Researcher: The target is a protein-tyrosine-phosphatase from Stentor coeruleus, possibly a single domain of it: MTGLPTLDILNRITDDIYLGNSSAAKNLSLLKSIAISHVLICCSEVGPSFAETFIYKKLNIQETFDFNIGAYFAEAYDFIESAINTDGRVLVYCMQGQSRSPTIVISYLIKKYGLTCRKALKTVKHKHPITEPNAGFIDQLSDYEKIIKDSNPSMTCSVCKCLIQ

The starting design is a 70-residue minibinder: QQQQDYADEIEEEDEEEFFEFFEAFLKYHGGDDEDESDEREFFRIISKMSDEEFDRFFEILEKAEDEEQQ

Predicted starting complex, target first:
């Protein structure tokens, strides 16, 4: 009864970004089939499975309400951008794929596209239904949204008024 | 109830046409994953929507994707 197989969970969030769990991250043929070039590990429990094949970065993130995941947002952004700028594709994963790695991808969307936390979370959850960051991570994403918004006031310009008319 | 108050400023026919255009635009440009410019435009557009516009847009998107999968 304890031997239920762990399913590979892997979902495409953007053209270049995939979210997944540790089981999918250990499936070499799967990762090659979707042309993964970079792997962002968003958990402390595991290390690179195929260091000779993919470019890795490891963020030692703990799944606790008070862990300062926000300290990793800039580093994660730079790694994801480095993959995209070299025409690569990045897998972002944690153990279950439910909290730590979705939080990192949501933070990327907030900075890259100026999304509110609410919009980014809904977009990610649409593509990756198991998405459920813990409440502490949600609070830190909300703080990050405010930081990004205050740094880039032009990103709040409403173009939608023109489109609706 | 909020939708009723909002509708006073936008004719029903114009609102329906806007969302149908948006749905068709996304299906044409984003459904095959061949054009990265469509994804950037998608995110640019949703980032500027009000919460109400975003919710209605996302319902249309989900409905269109369900029909495509069938």
């Amino acid at each position: 009864m304890t031997g239920l197989p762990t399913l590979d969970i892997l979902n495409r969030i953007t053209d270049d970004i995939y979210l997944g769990n540790s089981s999918a991250a250990k499936n070499l043929s799967l990762l090659k089939s979707i042309a993964i070039s970079h792997v962002l590990i968003c958990c402390s429990e595991v290390g690179p499975s195929f260091a000779e094949t993919f470019i890795y970065k490891k963020l030692n993130i703990q799944e606790t309400f008070d862990f300062n995941i926000g300290a990793y947002f800039a580093e994660a952004y730079d790694f994801i951008e480095s993959a995209i700028n070299t025409d690569g594709r990045v897998l972002v994963y944690c153990m279950q794929g439910q909290s730590r790695s979705p939080t990192i991808v949501i933070s990327y969307l907030i900075k890259k596209y100026g999304l509110t936390c609410r919009k980014a979370l809904k977009t990610v959850k649409h593509k990756h239904p198991i998405t459920e960051p813990n409440a502490g991570f949600i609070d830190q994403l909300s703080d990050y949204e405010k930081i990004i918004k205050d740094s880039n006031p032009s990103m709040t310009c409403s173009v939608c008024k023109c489109l609706i008319q | 109830q909020q939708q009723q108050d909002y509708a006073d400023e936008i004719e029903e026919e114009d609102e329906e046409e806007f969302f149908e255009f948006f749905e068709a635009f996304l299906k044409y440009h984003g459904g095959d994953d061949e054009d990265e410019s469509d994804e950037r435009e998608f995110f640019r557009i949703i980032s500027k929507m009000s919460d109400e516009e975003f919710d209605r847009f996302f319902e249309i998107l989900e409905k269109a994707e369900d029909e495509e999968q069938q």

Where do they meet?

Modeller: On a target surface that combines a hydrophobic patch around Leu109, Tyr113 and Leu115 with a helix bearing Arg118, Lys119, Lys122, Thr123 and His126. Arg12, Thr14 and Asp15 lie alongside. The binder engages it mainly through helices 3 and 4. All structures and binding changes here are computed, and none is confirmed by measurement.

Researcher: With the start as the working design, what does F43H/I46T/K48V do?

Modeller: It is computed to be strongly unfavorable and is dropped. Binder Phe43 rests against target Thr14, Leu109, Tyr113, Leu115 and Thr123, and Ile46 against Leu115, while Lys48 is peripheral. The mutant has no reliable placement. Putting polar groups on that hydrophobic patch is a plausible cause, though the mutations are not separated.

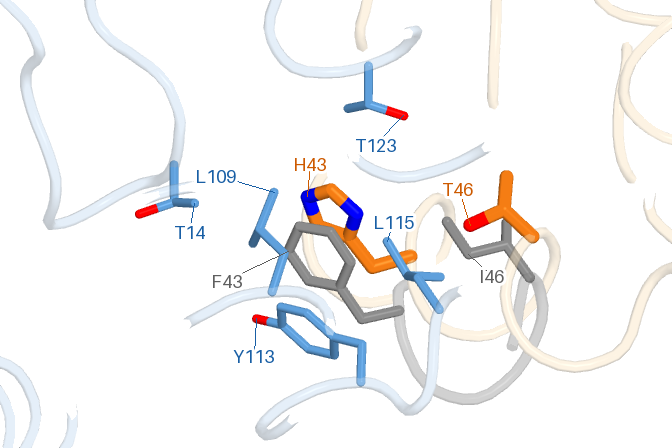
F43H and I46T beside target Tyr113, Leu115 and Thr123, with old side chains gray, new ones orange and target residues blue. These views use one predicted model apiece and draw its polar contacts as dashes; the discussion ignores those that don't recur across predictions.

Researcher: And E36I/I46F/F54Y?

Modeller: This mutant is also computed to be very unfavorable, with no dependable bound structure. Losing binder Glu36 removes an acid near target Asp16. However, Phe46 brings a bulky ring to where isoleucine meets target Leu115, and Tyr54 adds a hydroxyl to the ring lying against target Lys119 and Lys122. Either might fit poorly.

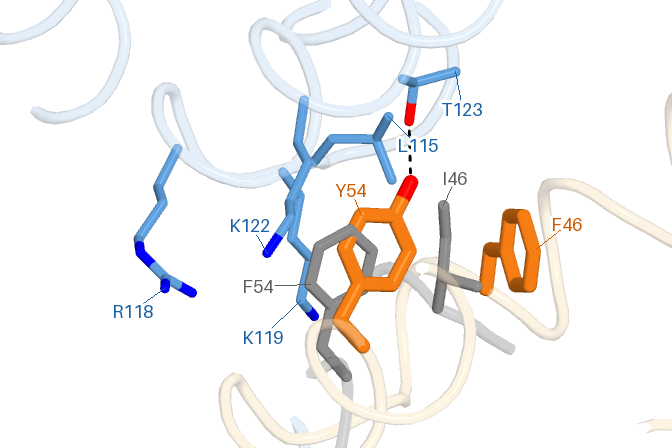
F54Y and I46F with target Leu115, Lys119 and Lys122.

Researcher: What about D35T alone?

Modeller: It is computed to be neutral, so the working design stands. Aspartate and threonine at this binder loop position both merely graze target Asp15, which suggests the charge matters little here.

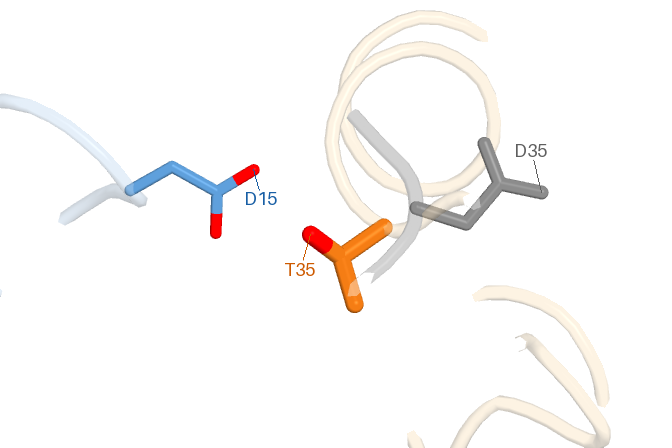
D35T near target Asp15.

Researcher: How does F42Y fare?

Modeller: It is computed to be favorable and enters the working design. Binder Phe42 has no lasting target contact, whereas tyrosine leans on target Thr123 and hydrogen-bonds to it. Binder helix 2 also engages, with Tyr28 reaching target Thr123 and Lys127, and His29 reaching target His126. Binder Ser47 loses its backbone bond to target Lys119. The gain may come from the hydroxyl, the helix 2 contacts, or both.

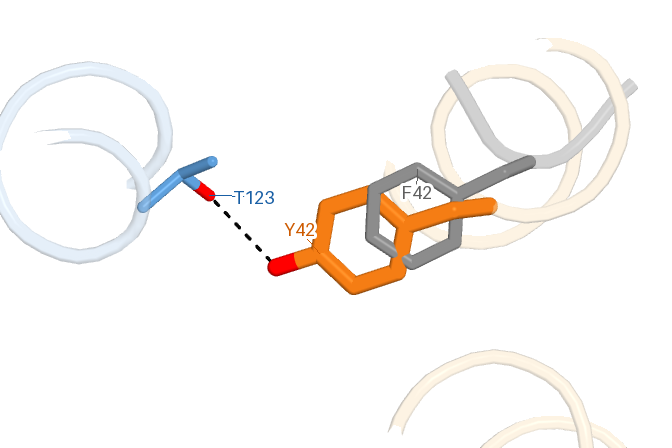
F42Y beside target Thr123.

Researcher: What happens with Y28F?

Modeller: The computed effect is negligible, and Tyr28 stays. The binder loses a hydrogen bond to the backbone of target Ile13, but keeps its ring against target Thr123 and Lys127 and its own backbone bond to Lys127. This hydroxyl appears dispensable.

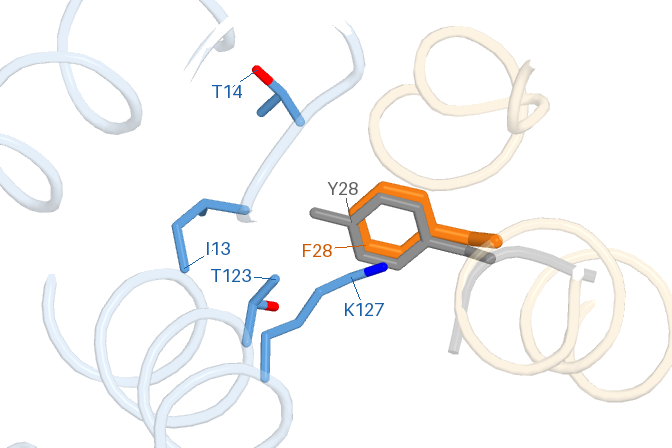
Y28F among target Ile13, Thr14, Thr123 and Lys127.

Researcher: And D33W/D51Q/F58Q?

Modeller: That combination is computed to be highly unfavorable and is set aside. In the working design, binder Asp33 only brushes target Arg12, Asp51 hydrogen-bonds to target Thr116 beside Arg118, and Phe58 covers target Lys122 and His126. The mutant's position is too uncertain to read contacts from. Removing both an acid and a ring opposite a basic helix could explain the loss.

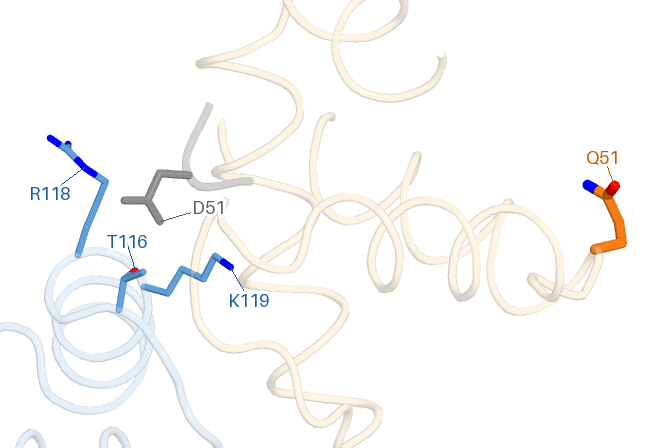
D51Q, laid onto the earlier design's pose, with target Thr116, Arg118 and Lys119.

Researcher: What comes of E36D/Y42D/D51E?

Modeller: They are computed to be unfavorable by a wide margin and are not kept. Binder Asp42 cannot replace tyrosine's contacts with target Thr123, and binder Tyr28 leaves that threonine too. Binder Glu51 trades the bond to target Thr116 for a salt bridge with Arg118, while the shorter Asp36 withdraws from target Asp15. Those electrostatic changes look helpful, but apparently cannot offset the lost contacts.

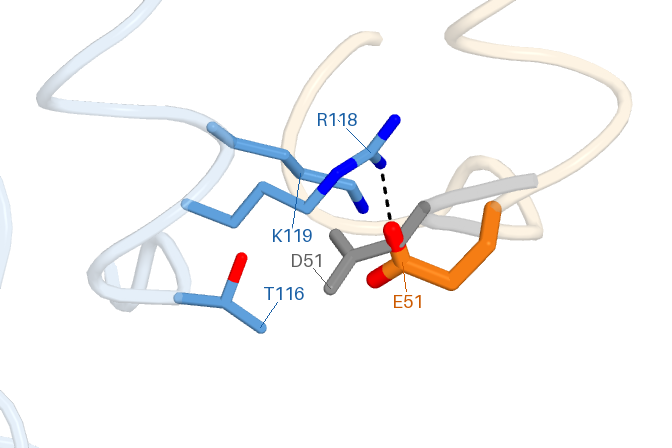
D51E with target Thr116, Arg118 and Lys119.

Researcher: How about F25Q/E34V/F54M?

Modeller: The result is computed to be strongly unfavorable, leaving the working design as it is. Binder Gln25 loses phenylalanine's contact with target His126, and Met54 reaches target Lys119 but no longer Lys122. Binder Tyr28 also lets go of target Thr123 and Lys127, while position 34 has no steady partner either way. Flat rings may cover this surface better than flexible chains.

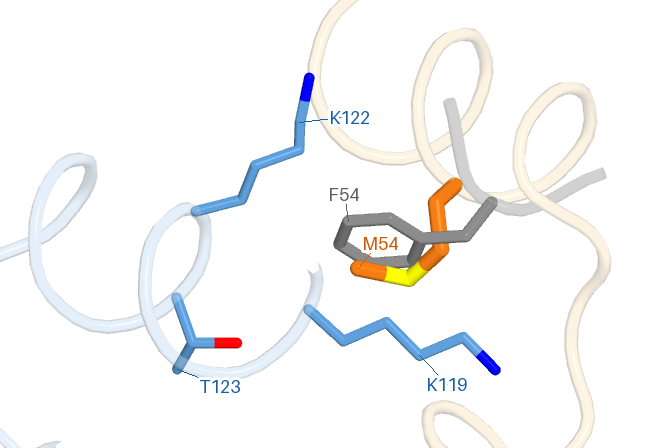
F54M beside target Lys119, Lys122 and Thr123.

Researcher: And E39R/F43M/I46Q?

Modeller: A large unfavorable change is computed, with no trustworthy complex, so it is discarded. Arginine might seem a better neighbor for target Asp15, but binder Glu39 already fits against Thr14 and bonds to the Asp15 backbone. The binder also loses the Phe43 ring and gains a polar Gln46 facing target Leu115, so the charge reversal cannot be judged alone.

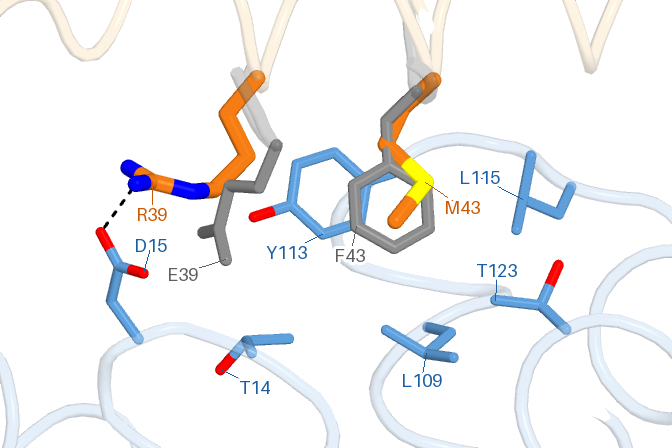
F43M and E39R with target Thr14, Asp15, Tyr113 and Leu115.

Researcher: What does D33E/S47E/E65H do?

Modeller: It is computed to be unfavorable and is not carried forward. Binder position 33 still only skims target Arg12. Binder Glu47 gains contact with target Gly114 and a backbone bond to Lys119, while His65 touches target His126 without the hydrogen bond that Glu65 makes. Losing that bond may be the cost, although it is not isolated.

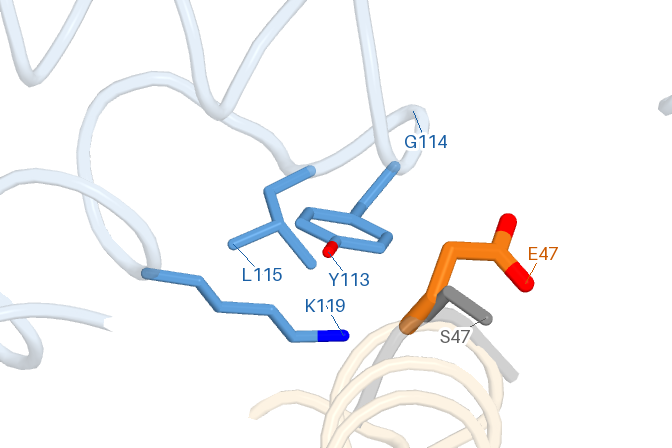
S47E near target Tyr113, Gly114, Leu115 and Lys119.

Researcher: What about E39D/F43W/F54N?

Modeller: This one is computed to be very unfavorable, finds no convincing placement and is dropped. The shorter binder Asp39 may not reach the backbone of target Asp15, and Trp43 may be too large for the patch around target Leu115. Asn54 also removes the ring covering target Lys119 and Lys122. Any of these could contribute.

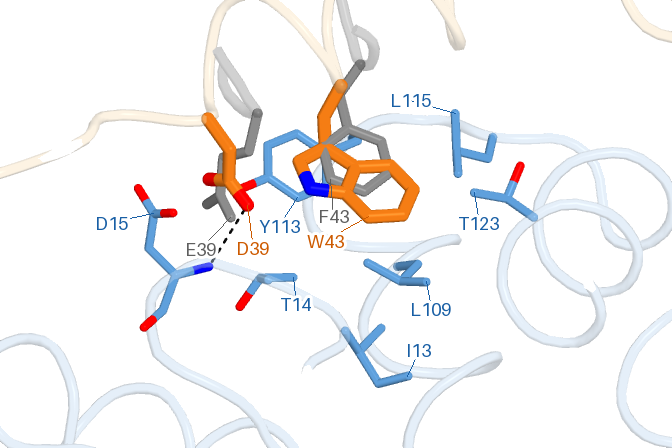
F43W and E39D with target Thr14, Asp15, Tyr113 and Leu115.

Researcher: And H29N/S37E/S47K?

Modeller: Together they are computed to be favorable, and all three join F42Y in the working design. Binder His29 touches target His126 and Lys127, whereas Asn29 gives up Lys127 and adds a hydrogen bond to His126. Binder Lys47 restores the backbone bond to target Lys119, and position 37 has no steady contact before or after. The new bonds may outweigh binder Tyr42 leaving target Thr123 and Phe43 leaving Leu109, but no single mutation can take the credit.

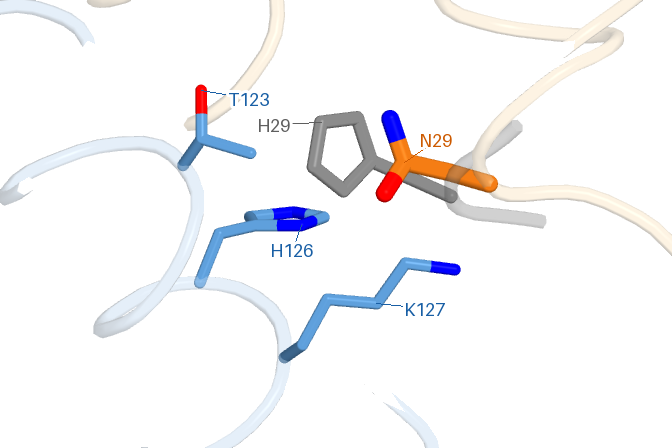
H29N beside target Thr123, His126 and Lys127.

Researcher: How does Y28F behave in this background?

Modeller: It is again computed to be neutral, and tyrosine remains. Binder Phe28 keeps hold of target Lys127 but loses Ile13 and Thr123, while binder Phe43 regains target Leu109. The hydroxyl still seems to add little overall.

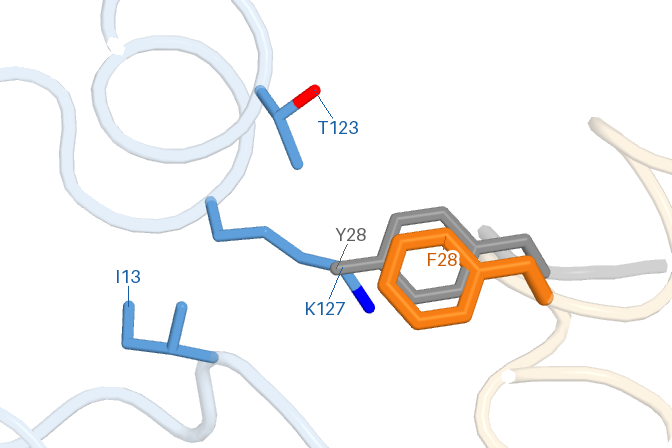
Y28F with target Ile13, Thr123 and Lys127.

Researcher: What happens with E34L?

Modeller: No real change is computed, so it is not adopted. Binder Glu34 hardly reaches the target, while leucine settles against target Arg12, Thr14 and Asp15. Binder Tyr42 and Phe43 recover target Thr123 and Leu109, respectively, although binder Phe25 loses target His126. More contact does not necessarily improve predicted binding.

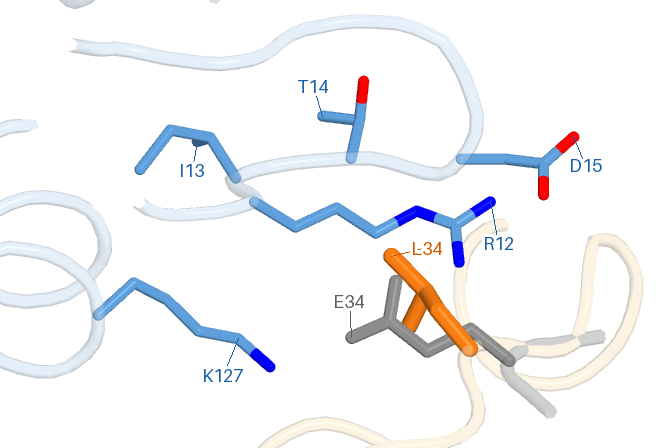
E34L near target Arg12, Thr14 and Asp15.

Researcher: And F58D?

Modeller: It is computed to be unfavorable, and Phe58 stays. The binder's ring lies against target Lys122 and His126, and aspartate instead makes a salt bridge to the first and a hydrogen bond to the second. Binder Asn29 also loses its close fit against His126. Exposed polar pairs compete with water, so they probably repay less than the surface the ring buries.

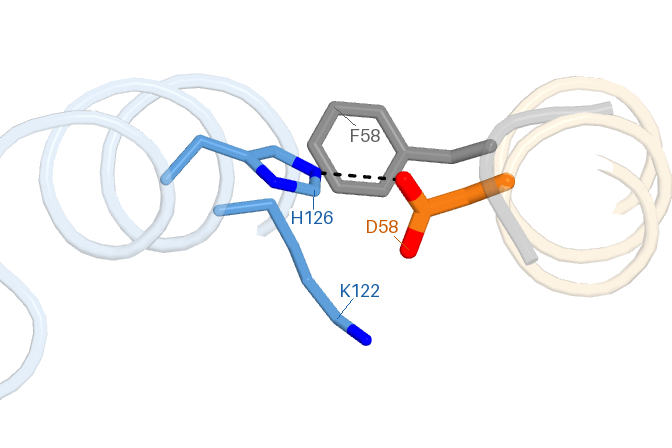
F58D beside target Lys122 and His126.

Researcher: What about R44Q?

Modeller: It is computed to make essentially no difference and is left out. Neither arginine nor glutamine at this binder position makes steady contact with the target, consistent with that indifference.

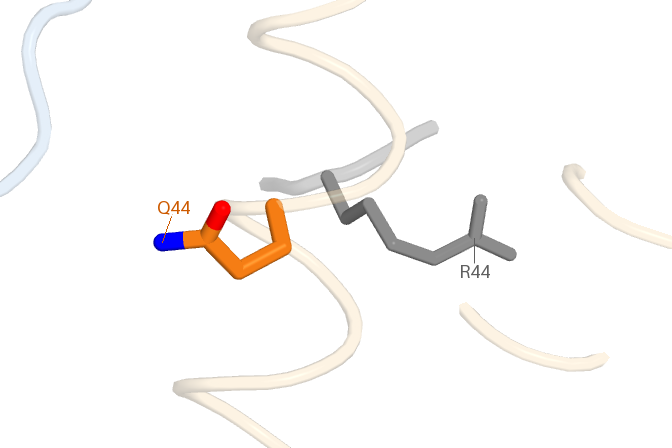
R44Q, with no target residue close enough to be drawn.

Researcher: How does Y28F/M49L/E62I fare?

Modeller: The set is computed to be about neutral, so the working design is unchanged. Binder Phe28 again keeps target Lys127 and loses Ile13 and Thr123. Binder position 49 bonds to target Lys119 through its backbone, which leucine does as readily as methionine. Binder Ile62 adds contact with target His126, without a net predicted gain.

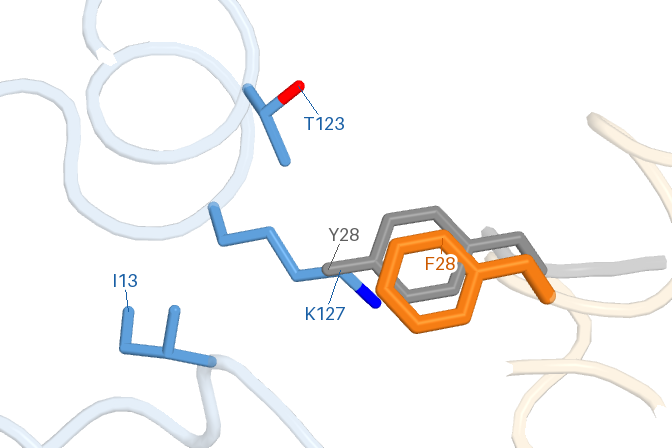
Y28F with target Ile13, Thr123 and Lys127.

Researcher: And I46L?

Modeller: This too is computed to be neutral, and isoleucine is retained. Binder Leu46 preserves both the contact with target Leu115 and the backbone bond to Lys119, though binder Lys47 loses its own bond to that lysine and Asn29 loosens against target His126. An aliphatic side chain of the same size seems to serve equally well.

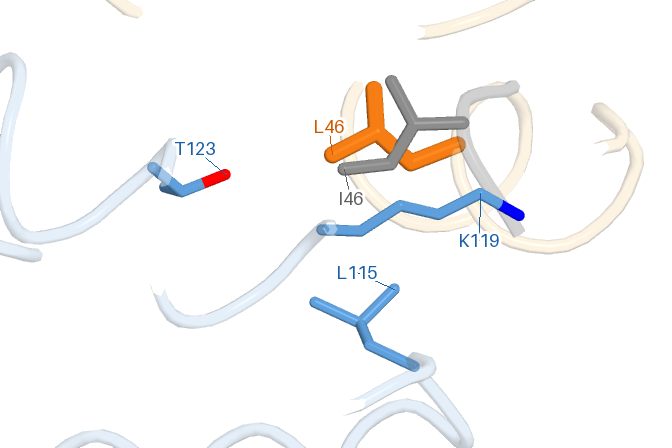
I46L with target Leu115, Lys119 and Thr123.

Researcher: Which design comes out best overall?

Modeller: The working design with H29N/S37E/F42Y/S47K, which is computed to be far more favorable than the start and has a confidently predicted interface: QQQQDYADEIEEEDEEEFFEFFEAFLKYNGGDDEDEEDEREYFRIIKKMSDEEFDRFFEILEKAEDEEQQ

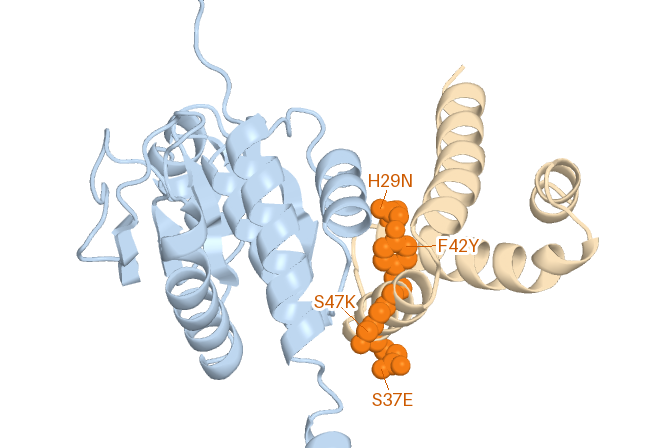
The whole final complex, with the target pale blue, the binder pale orange and side chains that differ from the start as orange spheres.

Researcher: What does this target want from a binder?

Modeller: The predictions favor a hydrophobic center, with binder Phe43 on target Tyr113, Leu115 and Thr123, and isoleucine or leucine at position 46. Binder rings at 25, 28, 54 and 58 cover the target helix from Lys119 to Lys127, with either tyrosine or phenylalanine serving at 28. Tyrosine is preferred to phenylalanine at binder position 42, although its bond to target Thr123 does not persist in the final model.

Around that center, binder Asp51 and Asp55 pair with target Arg118, Lys119 and Lys122. Binder Asn29 and Glu65 hydrogen-bond to target His126, and Glu39 to the backbone of target Asp15. The binder backbone at 46, 47 and 49 holds target Lys119, while positions 34, 35 and 44 tolerate the substitutions tried.

The predictions argue against trading an interface ring for a polar group, even one that makes a salt bridge, as binder position 58 shows most directly. Changing the size or polarity of binder residues 43, 46 and 54 also looks risky, though that evidence comes only from combined mutations.